The starting design is an antibody Fv modelled against a helix-turn-helix type 11 domain-containing protein. Its heavy-chain loops lie across a target helix and a loop near the C-terminus, while its light-chain loops meet the arginines of a neighbouring helix.

Target: MTIKPSKTQTSFLRRLLVAYLIDNDFNTVPKIIDATGMPRRTAQDTIKALHEIEVKIEQSARGEYRITDWGAVNKDWVKNNLRHVCEVLSYLNVEI

Starting design: VH: QVQLQESGPGLVKPSETLSLTCTVSGFTKPYALSHWVRQAPGKGLEWLGVISRNGRAKYNTPFTSRLTISVDTSKNQFSLKLSSVTAADTAVYYCARNDEGVIAHWGQGTLVTVSS VL: EIVLTQSPDFQSVTPKEKVTITCRASQSVDDDLHWYQQKPDQSPKLLIKHASELLSGIPSRFSGSGSGTDFTLTINSLEAEDAATYYCQQETGWPYTFGQGTKLEIK

Here is the predicted structure of the unmutated complex.
């Protein structure tokens, strides 16, 4: 039985997912949408919120993002749990 | 440039399974989402579901028990199976595909009639 | 589920007149609202994405506006080739939904 995930859980997992996607060539809002089905505004807001978990990014003139500092995030955990993260968020998952 | 083509039987008997395939050609991003949309005669567009290239799908609520969407990346194809069809499932079926995060490329559509 | 309600369902218009079609969402879709044109016996064609972004190759007489729950498609100086059914579509969340359609005919 699945309990509805809390807003705290989904907000955190979404930031991990978006950071991982950016680091794996899904580095624009359209690419994130095409990969996951994530709503456009949600993708934009999540990118803006990455600093709240100490993940730092830069944006090019063409709207391409890159991660400049991962902070405390364990990238390997995200990679190894991508299916779980996408299931909790109810998004389509992406294989890198 | 991107082209989508539906194929499959145009006539299906009630209670049987409607099966369609969409072949994707031309340049397209392999991760782009692929969709099925249908339109009953004289009616509006109804979104059926979506699939990613890794085979994960989401379905519109009324279809969760009867609809399966699948993908074969080696053939650049994705497919629809709708079980237990009735006359209400008679429609033009479109395959479609995202471009830049929005449904933008559509097949020409194929009419499937459910009739005895 | 987000319901999109278009108005009017049908409109017969004189060439060169301005046409306004509205789409109202049952809850906010921000600007994730798109407009499609479907001519008889053809597949839908994307005209406008994200409420107001006109696709390349679409005539400038088409425009879109709105955000949140209220959206408008405008055809400034209607042409005979614009006779079609127009649909709004949202992608804020699953399931994706379309409006019921607005059919335009030319007098």
């Amino acid at each position: 039985m699945t309990i509805k995930p809390s807003k705290t859980q989904t907000s955190f997992l979404r930031r991990l997912l978006v950071a991982y996607l950016i680091d794996n060539d899904f580095n624009t809002v359209p690419k994130i949408i095409d990969a996951t089905g994530m709503p456009r505004r949600t993708a934009q807001d999540t990118i803006k919120a990455l600093h709240e978990i100490e993940v730092k990014i830069e944006q090019s003139a063409r709207g391409e993002y890159r991660i400049t500092d991962w902070g405390a995030v364990n990238k390997d955990w995200v990679k190894n749990n991508l299916r779980h993260v996408c299931e909790v968020l109810s998004y389509l998952n992406v294989e890198i | 440039q991107v082209q989508l083509q539906e194929s499959g039987p145009g006539l299906v008997k009630p209670s049987e399974t409607l099966s369609l395939t969409c072949t994707v050609s031309g340049f397209t991003k392999p991760y782009a989402l692929s969709h099925w949309v249908r339109q009953a005669p004289g009616k509006g567009l109804e979104w059926l579901g979506v699939i990613s290239r890794n085979g994960r799908a989401k379905y519109n609520t009324p279809f969760t028990s009867r609809l399966t969407i699948s993908v074969d990346t080696s053939k650049n194809q994705f497919s629809l199976k709708l079980s237990s069809v009735t006359a209400a499932d008679t429609a033009v079926y479109y395959c479609a595909r995202n471009d830049e995060g929005v449904i933008a490329h559509w097949g020409q559509g194929t009419l499937v009639t459910v009739s005895s | 589920e987000i319901v999109l309600t278009q108005s009017p369902d049908f409109q017969s218009v004189t060439p060169k007149e301005k046409v306004t079609i509205t789409c109202r969402a049952s809850q906010s879709v921000d600007d994730d609202l798109h407009w499609y044109q479907q001519k008889p016996d053809q597949s839908p064609k994307l005209l406008i994405k994200h409420a107001s972004e006109l696709l390349s190759g679409i005539p400038s007489r088409f425009s879109g506006s709105g955000s949140g729950t209220d959206f408008t498609l405008t055809i400034n100086s209607l042409e005979a080739e614009d006779a079609a059914t127009y649909y709004c579509q949202q992608e804020t969340g699953w399931p994706y939904t379309f409006g019921q359609g607005t059919k335009l005919e030319i007098k």

Every structure and outcome here is computed, and nothing has been measured. Residues are numbered sequentially along each chain, not by an antibody scheme.

Heavy-chain Tyr31, Leu33, Asn98 and Gly101 gather around target Asp34, and CDR-H2 follows the target loop from Leu92 to Glu95. Light-chain Asp31 and Glu53 form salt bridges with target Arg40, and light-chain Asp30 with Arg41. Each new design is compared with the parent, the best design so far.

## Light-chain Asp31→Gln

Should we prioritize this CDR-L1 replacement when choosing binders to make? There is no particular reason to, as predicted binding is about unchanged. The aspartate's salt bridge to target Arg40 gives way to a glancing contact, and heavy-chain Arg53 loses its hydrogen bond to the target's Glu95 backbone. Neither link seems essential, and the parent stays.

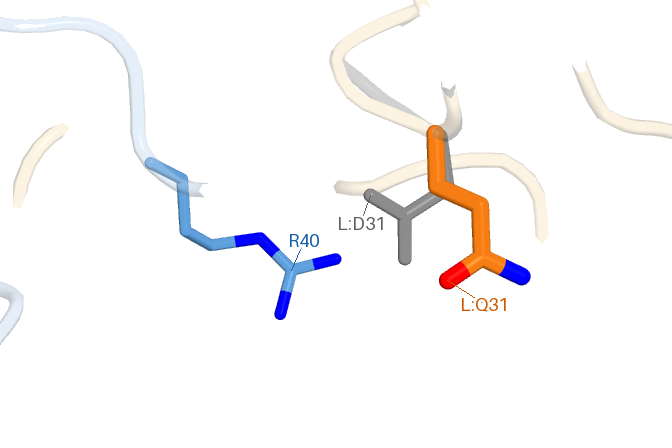
Light-chain Asp31→Gln beside target Arg40, with the old side chain gray, the new one orange and the target blue. Each close-up shows one of several predicted models, with close polar atoms joined by dashes; the text follows the consensus of the predictions, so the two can differ.

## Heavy-chain Asn54→Lys

What verdict would you give lysine at this CDR-H2 position? Neutral: modelled binding is flat, so we keep asparagine. Lysine still rests against target Glu95 but gives up asparagine's contact and backbone hydrogen bond with Asn93. The bond from heavy-chain Arg53 to target Glu95 also goes. The contacts do not explain why this costs so little.

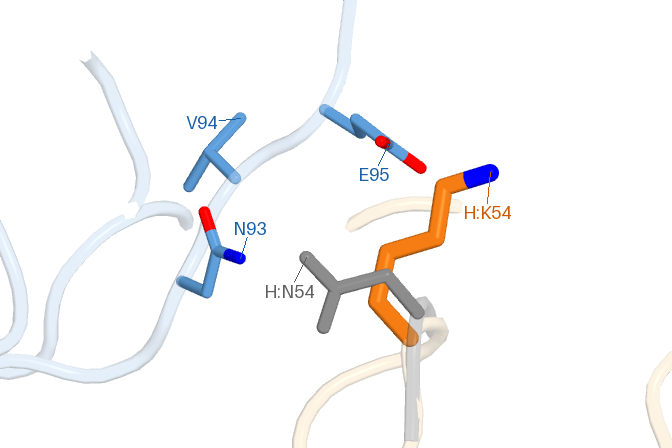
Heavy-chain Asn54→Lys with target Asn93, Val94 and Glu95.

## Light-chain Glu91→Gln

Is complex formation favoured or disfavoured by this CDR-L3 replacement? Strongly favoured in the prediction, and the design becomes the parent. Glutamate makes no stable contact, and glutamine only grazes target Ile33 and Pro39, but light-chain Asp32 gains a hydrogen bond to the target's Arg40 backbone. Burying an unpaired charge is costly, so a neutral amide of similar shape may let the surfaces settle together.

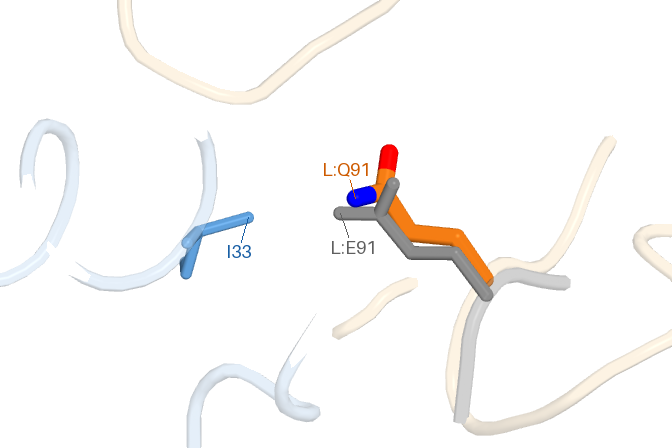
Light-chain Glu91→Gln near target Ile33.

## Heavy-chain Gly101→Asp

Does aspartate at this CDR-H3 position deserve priority? No, predicted binding falls sharply, and glycine stays. Aspartate reaches target Ile33 and forms a salt bridge with Arg40, but glycine's backbone hydrogen bond to target Asp34 disappears, as does one from heavy-chain Lys58 to the target's Ser90 backbone. The new ion pair apparently cannot repay a disturbed fit around Asp34.

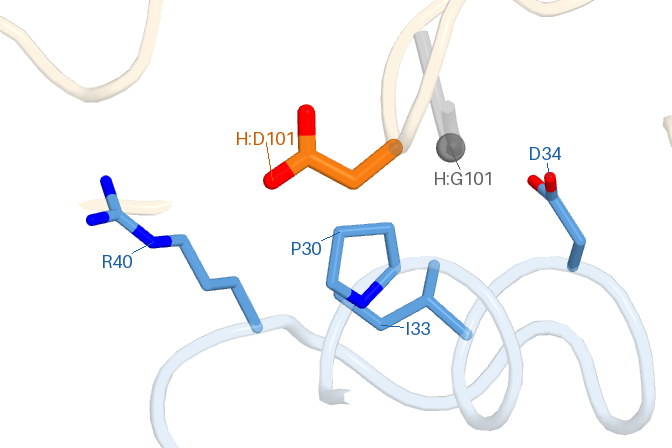
Heavy-chain Gly101→Asp among target Pro30, Ile33, Asp34 and Arg40.

## Heavy-chain Glu100→Gly

How would you judge glycine one position earlier? As neutral, with computed binding level and the parent retained. Glutamate leans on target Pro30, whereas glycine bonds through its backbone to Asp34. Heavy-chain Leu33 trades packing against Asp34 for a backbone hydrogen bond, heavy-chain Tyr31 meets target Ala35, and heavy-chain Ser52 bonds to the target's Asn93 backbone. Gains and losses may simply cancel.

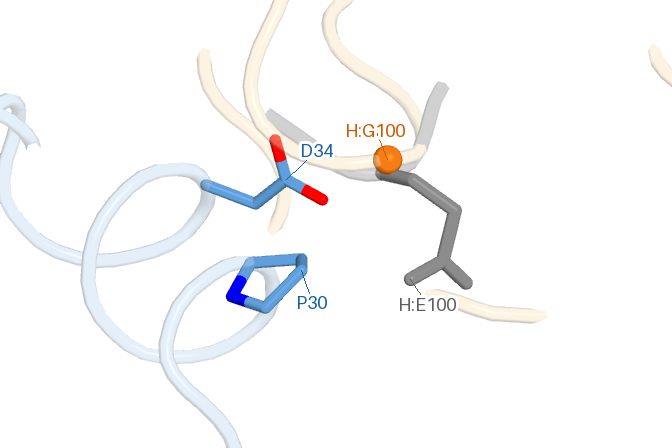
Heavy-chain Glu100→Gly with target Pro30 and Asp34.

## Light-chain Tyr96→Phe

Does removing this CDR-L3 hydroxyl favour or disfavour the complex? The prediction disfavours it, so tyrosine remains. Tyrosine just brushes target Gly37, and phenylalanine holds no lasting contact. The hydroxyl may help position the loop, though so faint a contact explains little.

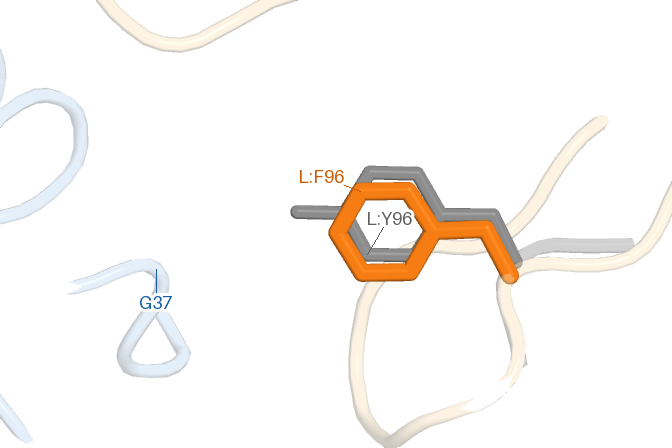
Light-chain Tyr96→Phe near target Gly37.

## Heavy-chain Leu33→Asp

Would you move this CDR-H1 replacement up the queue? No, expected binding drops steeply, and we keep leucine. Leucine lies against target Asp34 and Leu92, spanning helix and loop. With aspartate, the binder cannot be placed reliably, so its contacts are unknown. Losing a hydrophobic surface while setting a negative charge beside Asp34 is a likely cause.

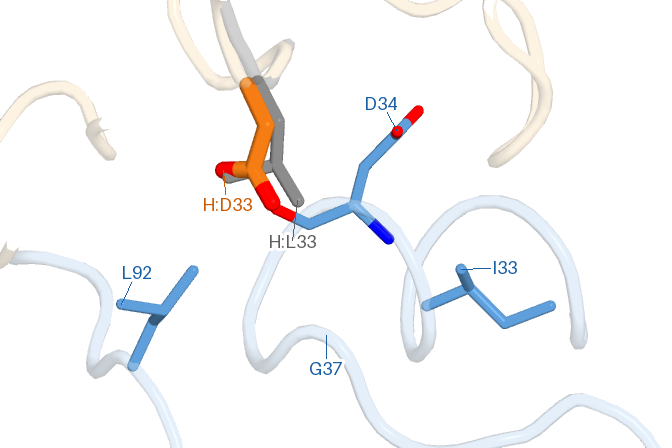
Heavy-chain Leu33→Asp, laid onto the parent's pose, with target Ile33, Asp34, Gly37 and Leu92.

## Heavy-chain Arg56→Ser

What is your verdict on serine at this CDR-H2 position? Favourable: predicted binding goes up, and this design is the new parent. Arginine only skims target Glu87, Tyr91, Leu92 and Asn93. Serine nestles against Leu92 and Asn93 and hydrogen-bonds to the Asn93 backbone, suggesting that a short polar side chain fits this loop better. Meanwhile, heavy-chain Lys58 exchanges its bond to target Ser90 for contact with Leu92, and light-chain Asp30 loses its salt bridge to target Arg41.

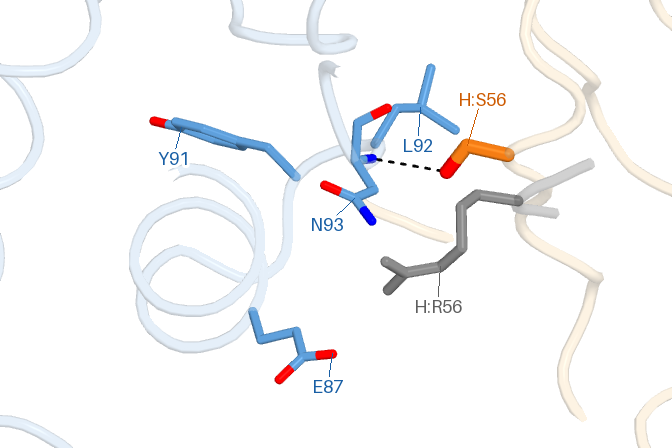
Heavy-chain Arg56→Ser with target Glu87, Tyr91, Leu92 and Asn93.

## Heavy-chain Ser56→Gln

Is association helped or hindered by glutamine in the same place? Hindered, as modelled, so serine stays. Glutamine touches target Asn93 but lacks serine's hydrogen bond and Leu92 contact, probably because it is too long. Heavy-chain Arg53 and Asn54 gain contacts with target Glu95, while light-chain Asp32 and His50 lose hydrogen bonds to target Arg40.

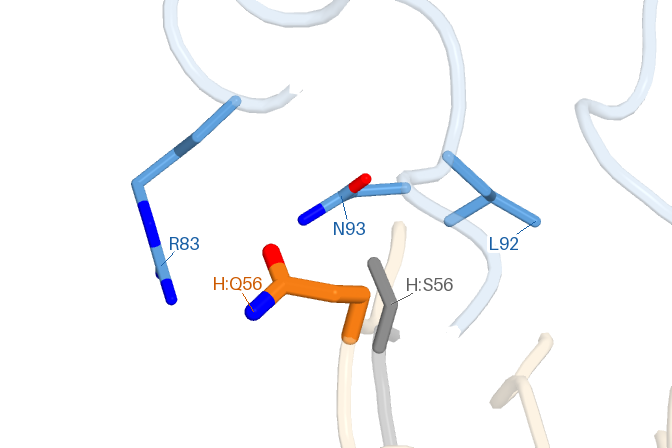
Heavy-chain Ser56→Gln with target Arg83, Leu92 and Asn93.

## Heavy-chain Lys29→Tyr

Should this CDR-H1 replacement be a priority? Yes, predicted binding rises, and we carry it forward. Lysine has no consistent partner, but tyrosine lies against target Lys31 and Asp34, taking over those contacts from heavy-chain Tyr31. Heavy-chain Leu33 also gains a backbone hydrogen bond to Asp34. The broad ring plausibly seats the loop better on the helix.

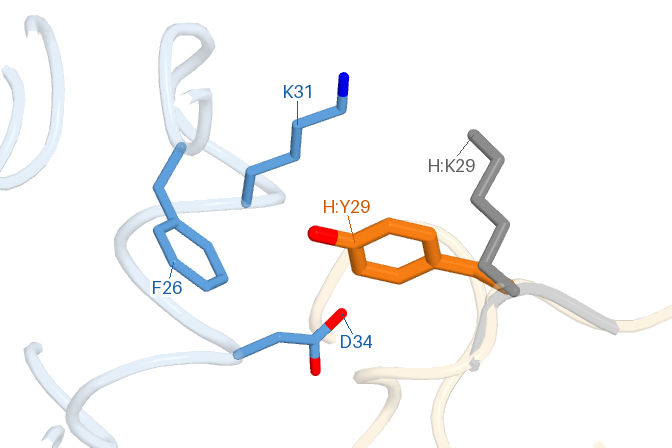
Heavy-chain Lys29→Tyr with target Phe26, Lys31 and Asp34.

## Light-chain Asp31→Lys

How would you rate a charge reversal here? Neutral, since computed binding hardly moves, and the parent stands. Aspartate now pairs with both target Arg40 and Arg41, and lysine engages neither. Light-chain Asp30 regains its salt bridge with Arg41, which may cushion the loss.

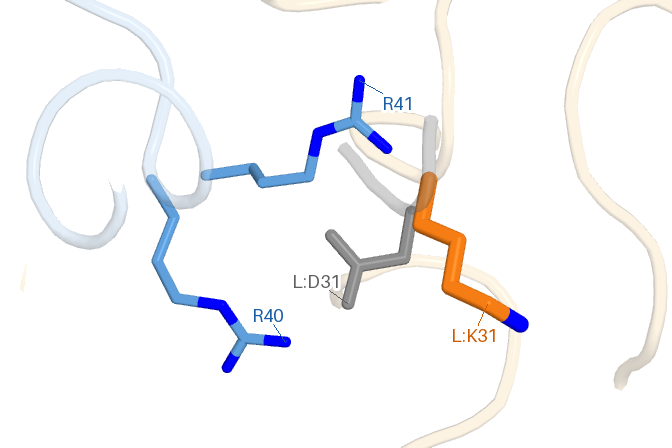
Light-chain Asp31→Lys with target Arg40 and Arg41.

## Heavy-chain Ser56→Gln with Tyr29

With heavy-chain Tyr29 in place, is the complex favoured or disfavoured by glutamine? Disfavoured in the prediction, and serine is kept. Contact with target Asn93 survives, but the backbone hydrogen bond and Leu92 contact again vanish. No other contacts change this time, which points to a local cause.

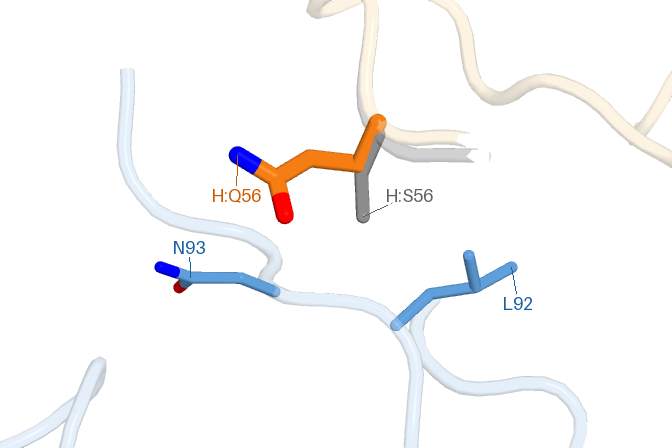
Heavy-chain Ser56→Gln beside target Leu92 and Asn93.

## Heavy-chain Ser56→Arg

Is restoring arginine worth prioritizing in this parent? No, modelled binding falls, and serine stays. Like glutamine, arginine retains only the contact with target Asn93. It also brings positive charge near target Arg83, but because uncharged glutamine loses too, poor fit is the likelier shared reason.

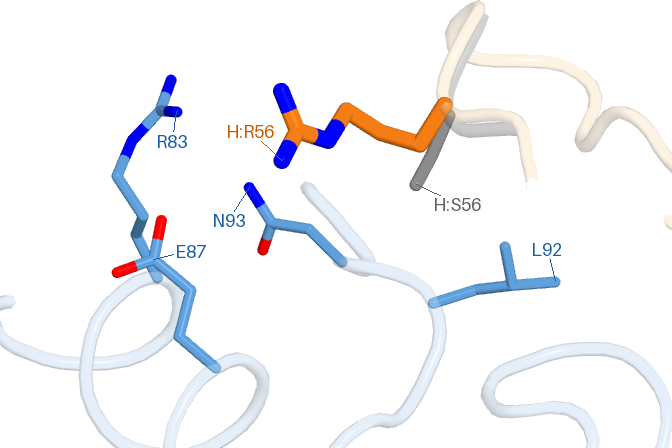
Heavy-chain Ser56→Arg with target Arg83, Glu87, Leu92 and Asn93.

## Heavy-chain Glu100→Gly with Tyr29 and Ser56

What verdict does glycine earn in this setting? Neutral, with expected binding flat and glutamate retained. Contact with target Pro30 dwindles to a light touch and nothing is gained elsewhere, so the glutamate side chain probably contributes little.

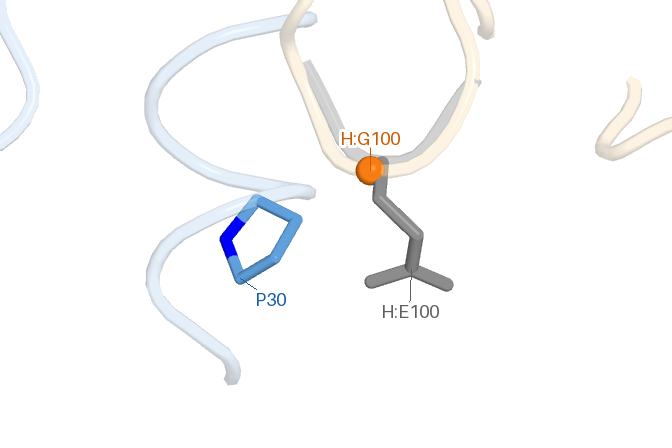
Heavy-chain Glu100→Gly beside target Pro30.

## Light-chain Asp31→Glu

Does a longer acid favour or disfavour complex formation? Neither, by prediction, so aspartate remains. Glutamate keeps the salt bridge to target Arg41 and drops the one to Arg40, while light-chain Tyr96 gains a hydrogen bond to the target's Gly37 backbone. As with glutamine and lysine, the position appears tolerant.

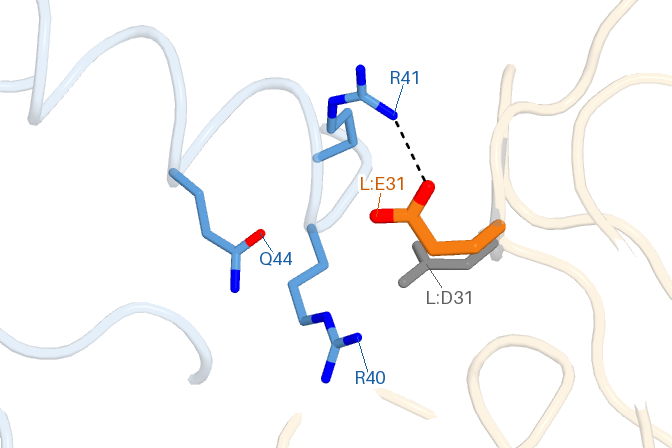
Light-chain Asp31→Glu with target Arg40, Arg41 and Gln44.

## What the target asks for

The best design combines light-chain Glu91→Gln with heavy-chain Arg56→Ser and Lys29→Tyr. Its interface is modelled with confidence, and it is predicted to bind far better than the start.

Final design: VH: QVQLQESGPGLVKPSETLSLTCTVSGFTYPYALSHWVRQAPGKGLEWLGVISRNGSAKYNTPFTSRLTISVDTSKNQFSLKLSSVTAADTAVYYCARNDEGVIAHWGQGTLVTVSS VL: EIVLTQSPDFQSVTPKEKVTITCRASQSVDDDLHWYQQKPDQSPKLLIKHASELLSGIPSRFSGSGSGTDFTLTINSLEAEDAATYYCQQQTGWPYTFGQGTKLEIK

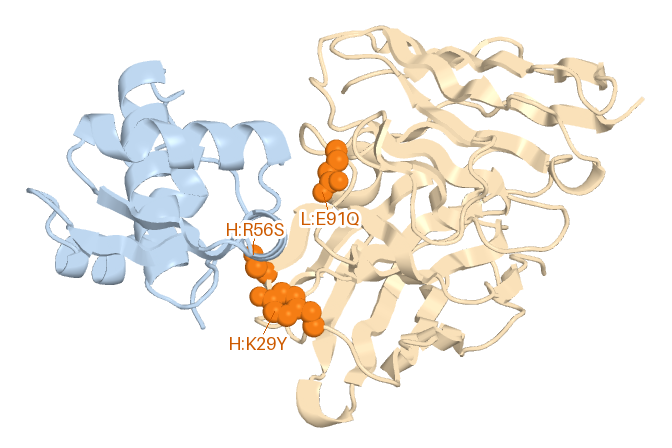
The final complex, with the target pale blue, the binder pale orange and side chains that differ from the start as orange spheres.

The predictions favour a close fit around target Asp34, built from heavy-chain Tyr29's aromatic ring, hydrophobic Leu33, hydrogen-bonding Asn98 and compact Gly101. Against target Leu92 and Asn93, they prefer small, polar serine at heavy-chain 56. In CDR-L3 they favour neutral Gln91 and the hydroxyl of Tyr96, alongside Trp94, which covers target Gly37 and Leu92.

Light-chain Asp31, Asp32, His50 and Glu53 engage target Arg40, although light-chain 31 tolerates every replacement tried, as do heavy-chain 54 and 100. The predictions argue against aspartate at heavy-chain 33 or 101, glutamate at light-chain 91, and long side chains at heavy-chain 56. Despite the target's arginines, they reward snug packing and backbone hydrogen bonds more than added negative charge.